# Editing a minibinder against a Streptococcus suis prophage protein

The binder covers a surface of this Streptococcus suis prophage protein that combines a proline-containing loop, neighbouring helices with both nonpolar and acidic side chains, and a second loop near the end of the chain. The binder has 74 residues and meets this surface with two helices. All structures and binding effects described here are computed predictions, not measurements.

Target sequence: MIWNVKGTDYKLRLSTRQACEVEEKLGVNLLKIFMPKPGEQFNLPPLKVMLLVVQGALQKFHHGIKLDDVYDLFDAYIDEGYGQTELMTDIIVPLFEVSGFIPRNKEKEEPTLTAVE

Starting binder: NKEEELKKLIKELIETYNKAIKTNFETIEKIKEAVGEKGIEEVEEIHFDITLEITLTYYKKLKIILKELRKARQ

This is the structural model for those sequences.
């Protein structure tokens, strides 16, 4: 998938290797980043957590990207009027879907009609 | 109304927690005050898939709202 920052397209894919490396850095299962934190309702993960995921996702196509480079990219993303919420909704959630770590979101299907092949 | 859809998802999350620990509180904050962090962790282990589904759905609906707000500012 593509992350456009100030007109530059960055390719994102979270490989299995990068997912494991990010989990080691975080000390938690990657899918738990989406879970509500104790004492809170729907809160975003810590910003550094989200940026470590993005750094891992940049490695396949942009080898050698450091966390400091991702800080600069996020600063540019903010300058365009985006923020942590958009990073979650527009980038991280779709990233996990296309990388195969969460299933394709299905709307609740009502059993009204079964389409058979 | 998209804001009502987000509120409905919060209610579904509260219902998930209440059902798991057999309470009837109105907010997740009140549930957490009653059962503590260990009680919340128990709910997350038992209902991980449904809690994850609710949370992902919340972010997807929020994405639509944010895109509409951004269009209106242009």
């Amino acid at each position: 998938m593509i992350w456009n920052v100030k007109g530059t397209d960055y390719k994102l894919r979270l490989s299995t290797r990068q997912a494991c490396e990010v989990e080691e850095k975080l000390g938690v299962n990657l899918l738990k980043i989406f879970m509500p934190k104790p004492g809170e309702q729907f809160n975003l993960p810590p910003l550094k957590v989200m940026l470590l995921v993005v750094q891992g996702a940049l490695q396949k196509f942009h080898h050698g990207i450091k966390l400091d480079d991702v800080y600069d990219l996020f600063d540019a993303y903010i300058d365009e009027g985006y923020g942590q919420t958009e990073l979650m909704t527009d980038i991280i959630v779709p990233l996990f879907e296309v990388s195969g770590f969460i299933p394709r979101n299905k709307e609740k299907e009502e059993p009204t009609l079964t389409a058979v092949e | 109304n998209k804001e009502e859809e987000l509120k409905k998802l919060i209610k579904e999350l509260i219902e998930t927690y209440n059902k798991a620990i057999k309470t009837n509180f109105e907010t997740i904050e009140k549930i957490k005050e009653a059962v503590g962090e260990k009680g919340i962790e128990e709910v997350e282990e038992i209902h991980f898939d449904i809690t994850l589904e609710i949370t992902l759905t919340y972010y997807k609906k929020l994405k639509i709202i944010l895109k509409e707000l951004r269009k209106a500012r242009q």

Each variant is made from, and compared with, the incumbent, meaning the best design up to that point.

## T55V/K60Y

On binder helix 2, T55 rests against target F34 and F42, while K60 forms a salt bridge with target E97 and touches N105. What happens with valine and tyrosine in their places?

Result: Predicted binding is greatly reduced, and the starting design stays. The variant cannot be placed reliably on the target. Losing the charge opposite E97 may contribute, but the two edits are not separated.

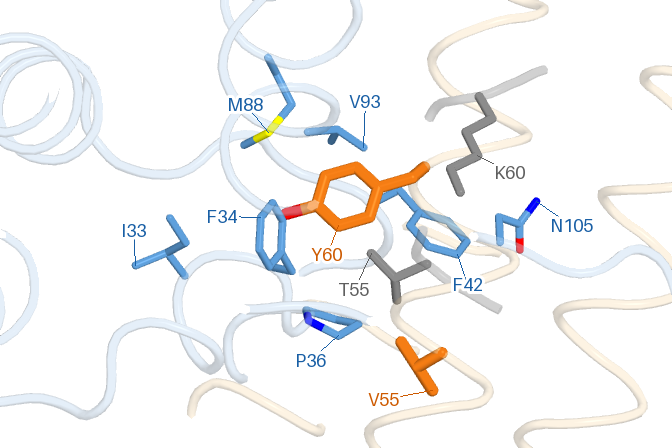
T55V/K60Y laid onto the earlier pose near target F34, F42 and N105, with old side chains gray, new ones orange and target residues blue. These views use one predicted model apiece and draw its polar contacts as dashes; the text follows the consensus of the predictions, so the two can differ.

## L66P/R70M

Near the end of helix 2, L66 contacts target T85 and E86, and R70 hydrogen-bonds to the backbone of target G81 while leaning on Y82. How do proline and methionine compare?

Result: Computed binding goes down, and the modelled pose is uncertain. Proline may distort the helix, and methionine cannot donate arginine's hydrogen bond, so either could be responsible.

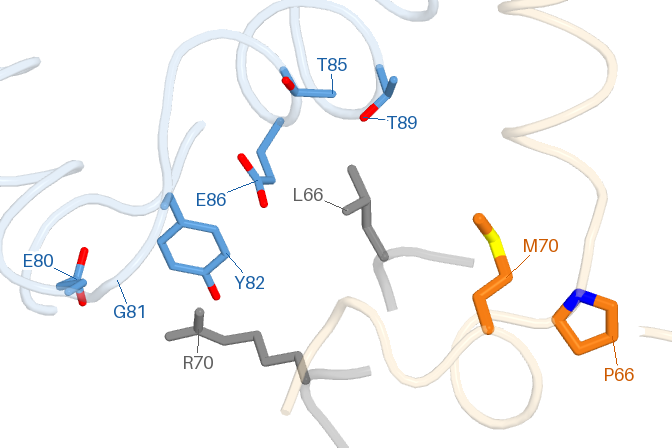
L66P/R70M laid onto the earlier pose beside target G81, Y82, T85 and E86.

## F48Y/L66P

Binder F48, on helix 2, lies against target L31 and M35, and L66 against target T85 and E86. What follows when tyrosine at 48 accompanies proline at 66?

Result: This is a poorer predicted binder, with no dependable pose. Proline is common to this variant and the last, which suggests helix disruption, though the tyrosine's own effect is unknown.

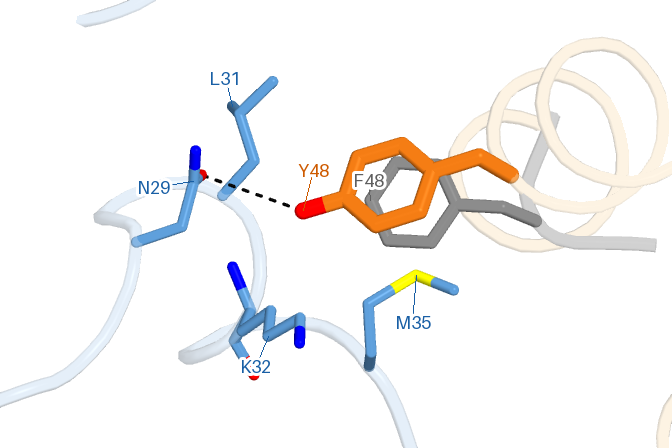
F48Y near target L31, K32 and M35.

## E29N

E29, on binder helix 1, has no consistent contact with the target. Does swapping it for neutral asparagine matter?

Result: Predicted binding is greatly improved, and this variant becomes the incumbent. N29 has no consistent partner either. Elsewhere, binder Y17 now meets target F42, and binder N18 touches target Q41 and hydrogen-bonds to the F42 backbone, while some contacts disappear, including binder K32 with target P38. Removing the charge may change how helix 1 settles, but no direct contact explains the gain.

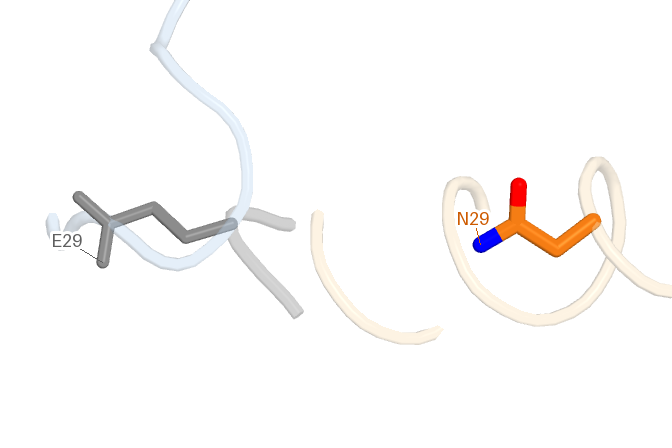
E29N, with the old binder laid onto the new pose and no target residue close enough to draw.

## K60R

In the new incumbent, binder K60 only grazes target N105. What does arginine do from the same position?

Result: Computed binding goes up, and K60R is carried forward. R60 forms a salt bridge with target E97, hydrogen-bonds to the P103 backbone and rests on N105. Binder T55 also gains a hydrogen bond to the backbone of target F34. Arginine's broad charged group probably helps by reaching an acid and a backbone carbonyl at once.

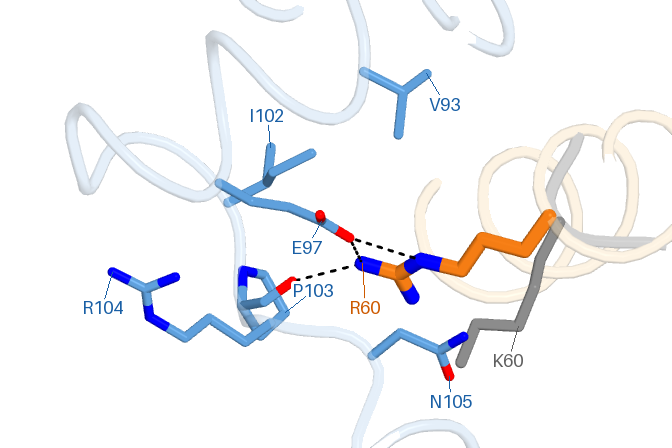
K60R among target E97, P103 and N105.

## L66R/R70Y

Binder L66 touches target T85 and E86, while R70 hydrogen-bonds to the backbones of target E80 and G81 and contacts Y82. How do arginine at 66 and tyrosine at 70 fare?

Result: Predicted binding is essentially unchanged, and the incumbent stays. R66 retains target T85 and forms a salt bridge with E86. Y70 lies against target G81 and Y82 but hydrogen-bonds only to the E80 backbone. Gains and losses may cancel.

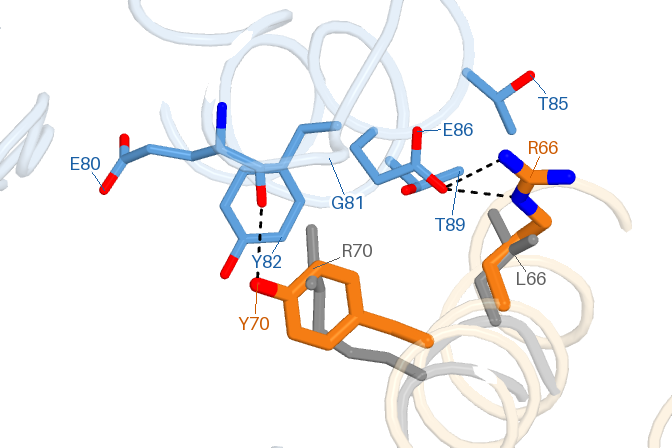
L66R/R70Y beside target E80, G81, Y82, T85 and E86.

## F48W

Binder F48 covers target L31 and M35. What difference does tryptophan's larger ring make?

Result: Computed binding holds about level, so the edit is not kept. W48 preserves both contacts and also reaches target K32. There seems to be room for extra bulk, but little reward for it.

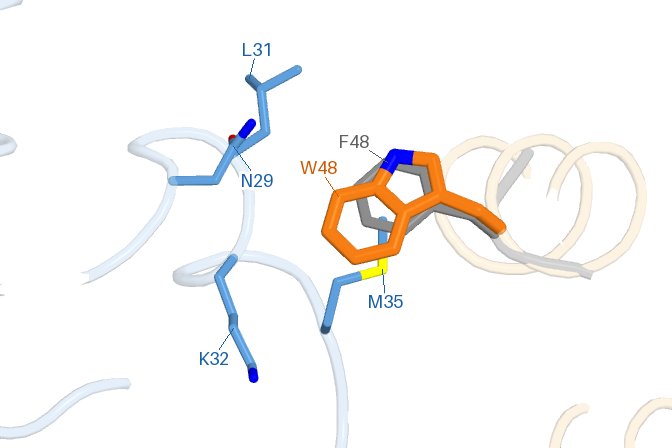
F48W against target L31, K32 and M35.

## K63R

K63, on binder helix 2, touches target T89. How does arginine compare here?

Result: The variant is expected to bind about as well as the incumbent, which stays. R63 keeps that contact and adds a salt bridge with target D90. However, binder T55 loses its hydrogen bond to target F34, and binder Y58 loses contact with target F42, perhaps offsetting the new charge pair.

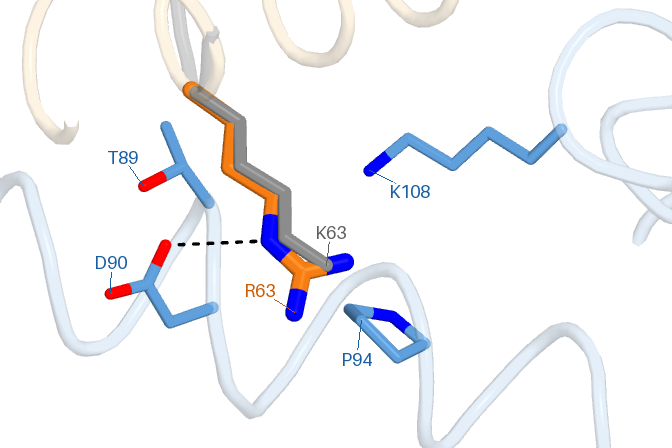
K63R near target T89, D90 and K108.

## T55V/Y58F

Binder T55 touches target F34 and hydrogen-bonds to its backbone, and Y58, one turn along helix 2, sits against target F42. What happens when both lose their hydroxyl groups?

Result: The pair is predicted to stabilize the complex and joins E29N and K60R in the incumbent. V55 still contacts target F34 and F58 still contacts target F42, while binder F25 gains contacts with target P36 and K37. Less polar side chains may suit this aromatic patch, although neither edit can be credited alone.

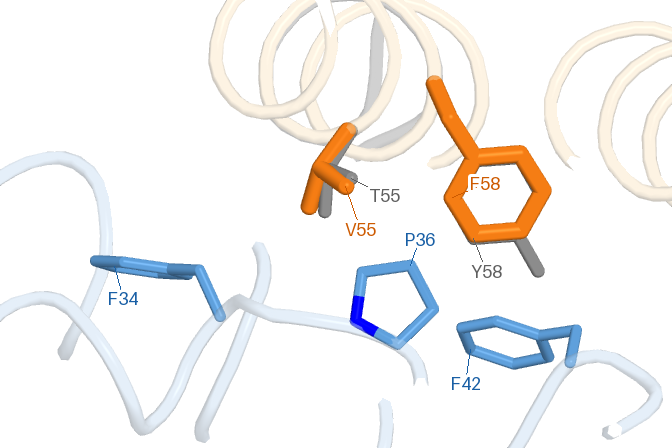
T55V/Y58F beside target F34, P36 and F42.

## F58D

Binder F58 now rests on target F42. What is the effect of a short, negatively charged aspartate there?

Result: Predicted binding is about the same, and F58 is retained. D58 still touches target F42. Binder I14, V55 and Y59 pick up target F42, P36 and L44 respectively, while binder N18 loses a hydrogen bond to target Q41. Neighbours may compensate, making a ring at 58 dispensable.

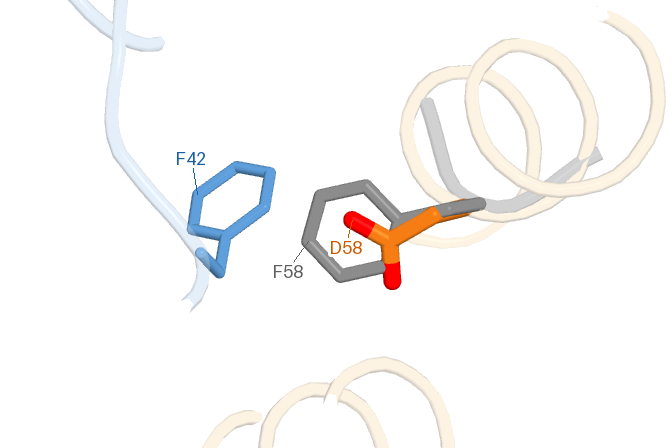
F58D next to target F42.

## L56S

L56, on binder helix 2, contacts target F34 and I102. How does the complex respond to a small, polar serine?

Result: The variant is expected to be a weaker binder. S56 merely brushes target I102, binder L52 and Y59 lose target F34, and binder R60 no longer rests on target N105. Leucine probably fills a nonpolar space and helps seat its neighbours.

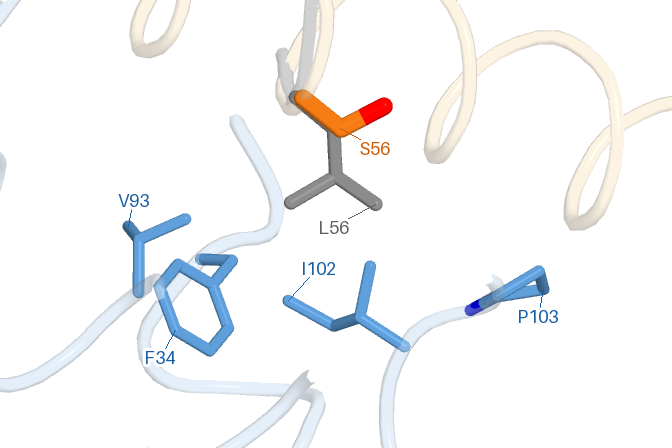
L56S among target F34, V93 and I102.

## I14V

I14, on binder helix 1, makes only glancing contact with target F42. Does trimming it to valine change anything?

Result: Predicted binding is effectively unchanged, and I14 stays. V14 makes the same marginal contact, so the missing methyl group probably contributes little.

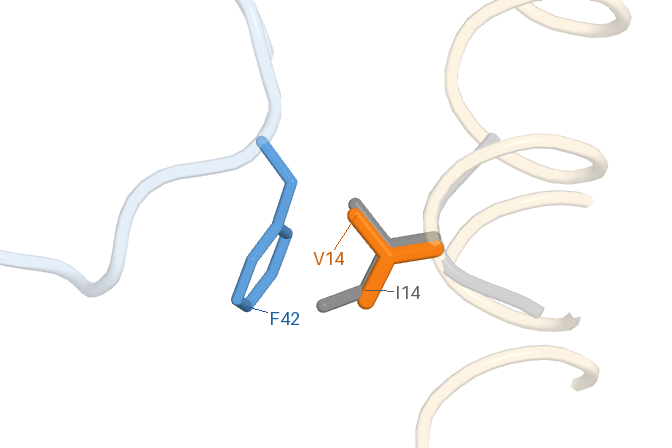
I14V near target F42.

## F25D/F48P

F25, on binder helix 1, lies along target loop residues P36, K37 and P38, and binder F48 covers target L31 and M35. What if aspartate and proline replace these rings?

Result: Computed binding goes down. D25 only skims target P38 and G39, P48 scarcely reaches target M35, and binder L56 loses target F34. Lost nonpolar coverage is a likely cause, possibly with helix strain from proline, but each edit's share is unknown.

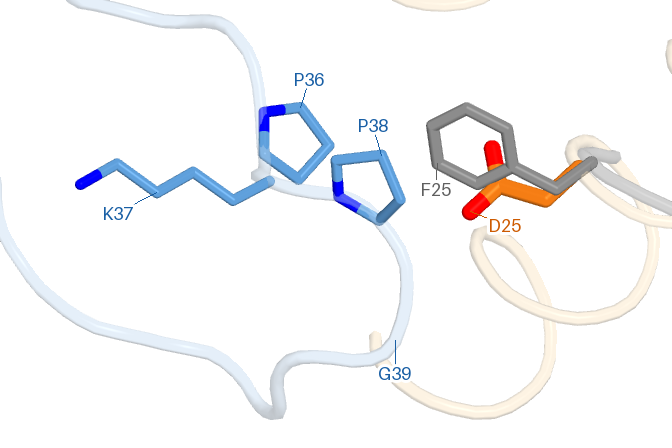
F25D beside target P36, K37, P38 and G39.

## F48W/Y59F

Binder F48 touches target L31 and M35, while Y59, on helix 2, sits among target F34, F42, M88 and V93. What comes of enlarging the first ring and removing the second's hydroxyl?

Result: Predicted binding is reduced. W48 again adds target K32, F59 trades target F34 for L44, and binder L52 and L56 also lose F34. Since F48W alone makes little difference in an earlier incumbent, Y59F is the likelier cause. The hydroxyl may help position the ring, although no hydrogen bond from it is seen.

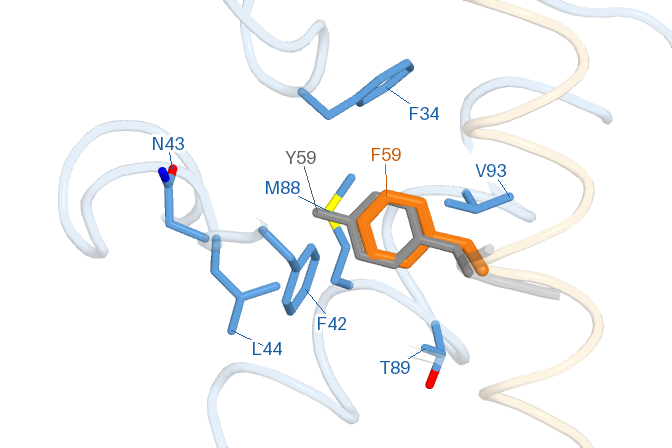
Y59F among target F34, F42, L44, M88 and V93.

## T51K/R60Y

T51, on binder helix 2, contacts target M35 and P36, and R60 engages target E97, N105 and the P103 backbone. How do lysine and tyrosine serve in their places?

Result: The pair is predicted to destabilize the complex. K51 retains only target M35. Y60 hydrogen-bonds to target E97 and touches N105, but the salt bridge and backbone bond are gone. Both variants with tyrosine at 60 lose ground, consistent with a preference for positive charge, though neither isolates that edit.

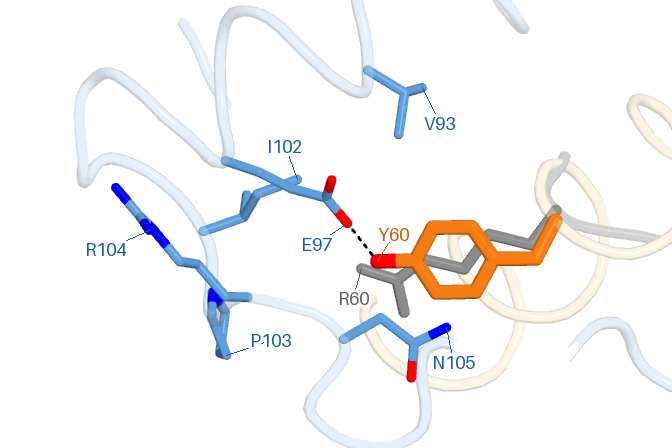
R60Y near target E97, P103 and N105.

## T51F/F58I

Binder T51 lies against target M35 and P36, and F58 against target F42. What do a ring at 51 and a branched side chain at 58 bring?

Result: They make a poorer predicted binder. F51 touches only target M35, while I58 keeps target F42. On helix 1, binder Y17 loses target F42, N18 loses its hydrogen bond to target Q41, and I21 shifts from target P36 to F42. Because 58 tolerates aspartate, bulk at 51 is a plausible but unproven cause.

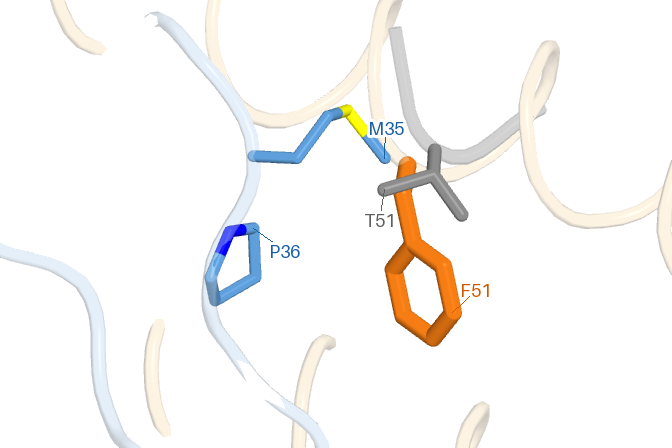
T51F beside target M35 and P36.

## Y59S

Binder Y59 reaches target F34, F42, M88 and V93. What happens with serine, which offers a hydroxyl without the ring?

Result: Computed binding goes down sharply. S59 makes only faint contact with target M88, T89 and V93, and binder L56 shifts from target F34 to V93. The ring probably fills a central nonpolar space that serine cannot span.

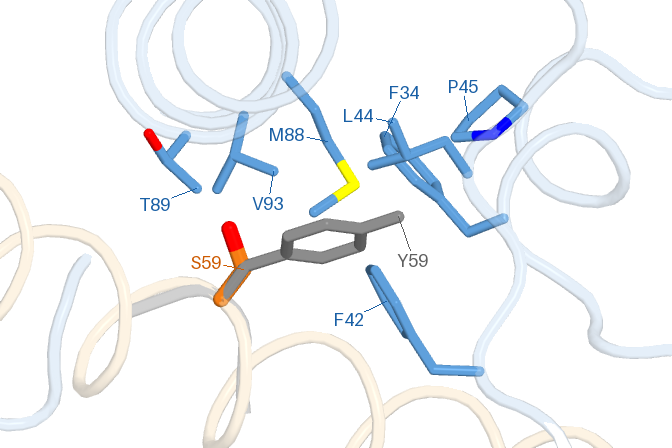
Y59S among target F34, F42, M88, T89 and V93.

## L62D

L62, on binder helix 2, rests against target T85 and T89. How does aspartate fare there?

Result: Predicted binding is reduced, and the incumbent stays. D62 hardly reaches either threonine, and binder L56 and Y59 lose target F34. The shorter side chain likely gives up packing while bringing negative charge toward an already acidic target helix.

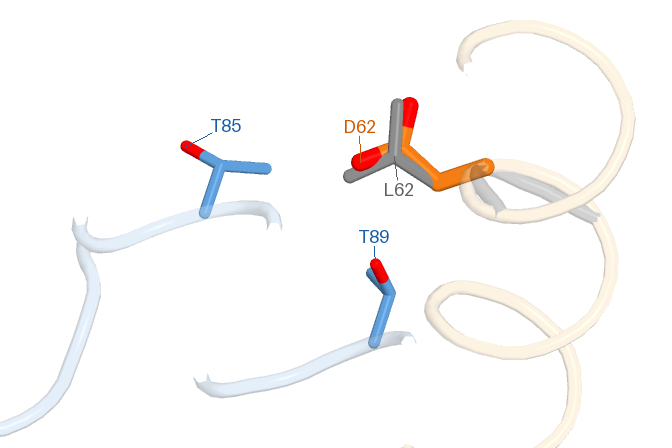
L62D next to target T85 and T89.

## What does this target want from a binder?

The best design overall is E29N/T55V/Y58F/K60R, which is expected to be a much stronger binder than the start and has a confidently predicted interface.

Final binder: NKEEELKKLIKELIETYNKAIKTNFETINKIKEAVGEKGIEEVEEIHFDITLEIVLTFYRKLKIILKELRKARQ

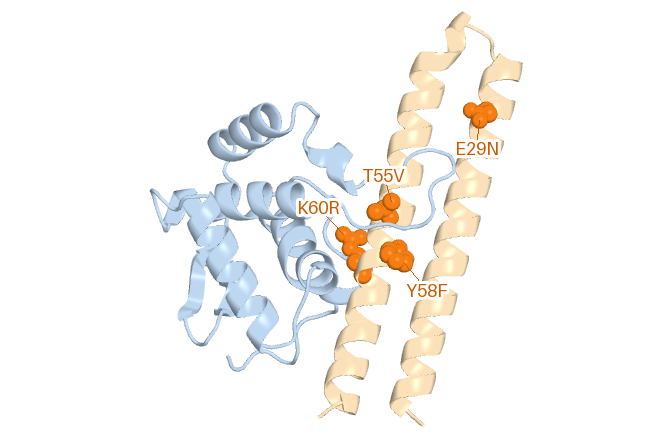
The final complex, with the target pale blue, the binder pale orange and side chains that differ from the start as orange spheres.

The predictions favor a largely nonpolar face on binder helix 2. Its centre is tyrosine at 59, among target F34, F42, M88 and V93, supported by leucine at 56 against target F34 and I102 and leucine at 62 against target T85 and T89. Beside this core, they favor arginine at 60, which links target E97 and the P103 backbone.

Along target residues 31 to 42, the evidence comes mostly from paired edits. It supports aromatic rings at binder 25 and 48, a compact threonine at 51, and valine at 55 together with phenylalanine at 58. Asparagine is strongly preferred to glutamate at binder 29, apparently for an indirect reason.

Binder positions 14, 58 and 63 tolerate the single edits tried, and variants with extra salt bridges to target D90 or E86 bring no net predicted gain. The predictions argue against small polar or acidic side chains in the core formed by 56, 59 and 62 and, less certainly, against proline in helix 2, bulk at 51, phenylalanine at 59 and tyrosine at 60.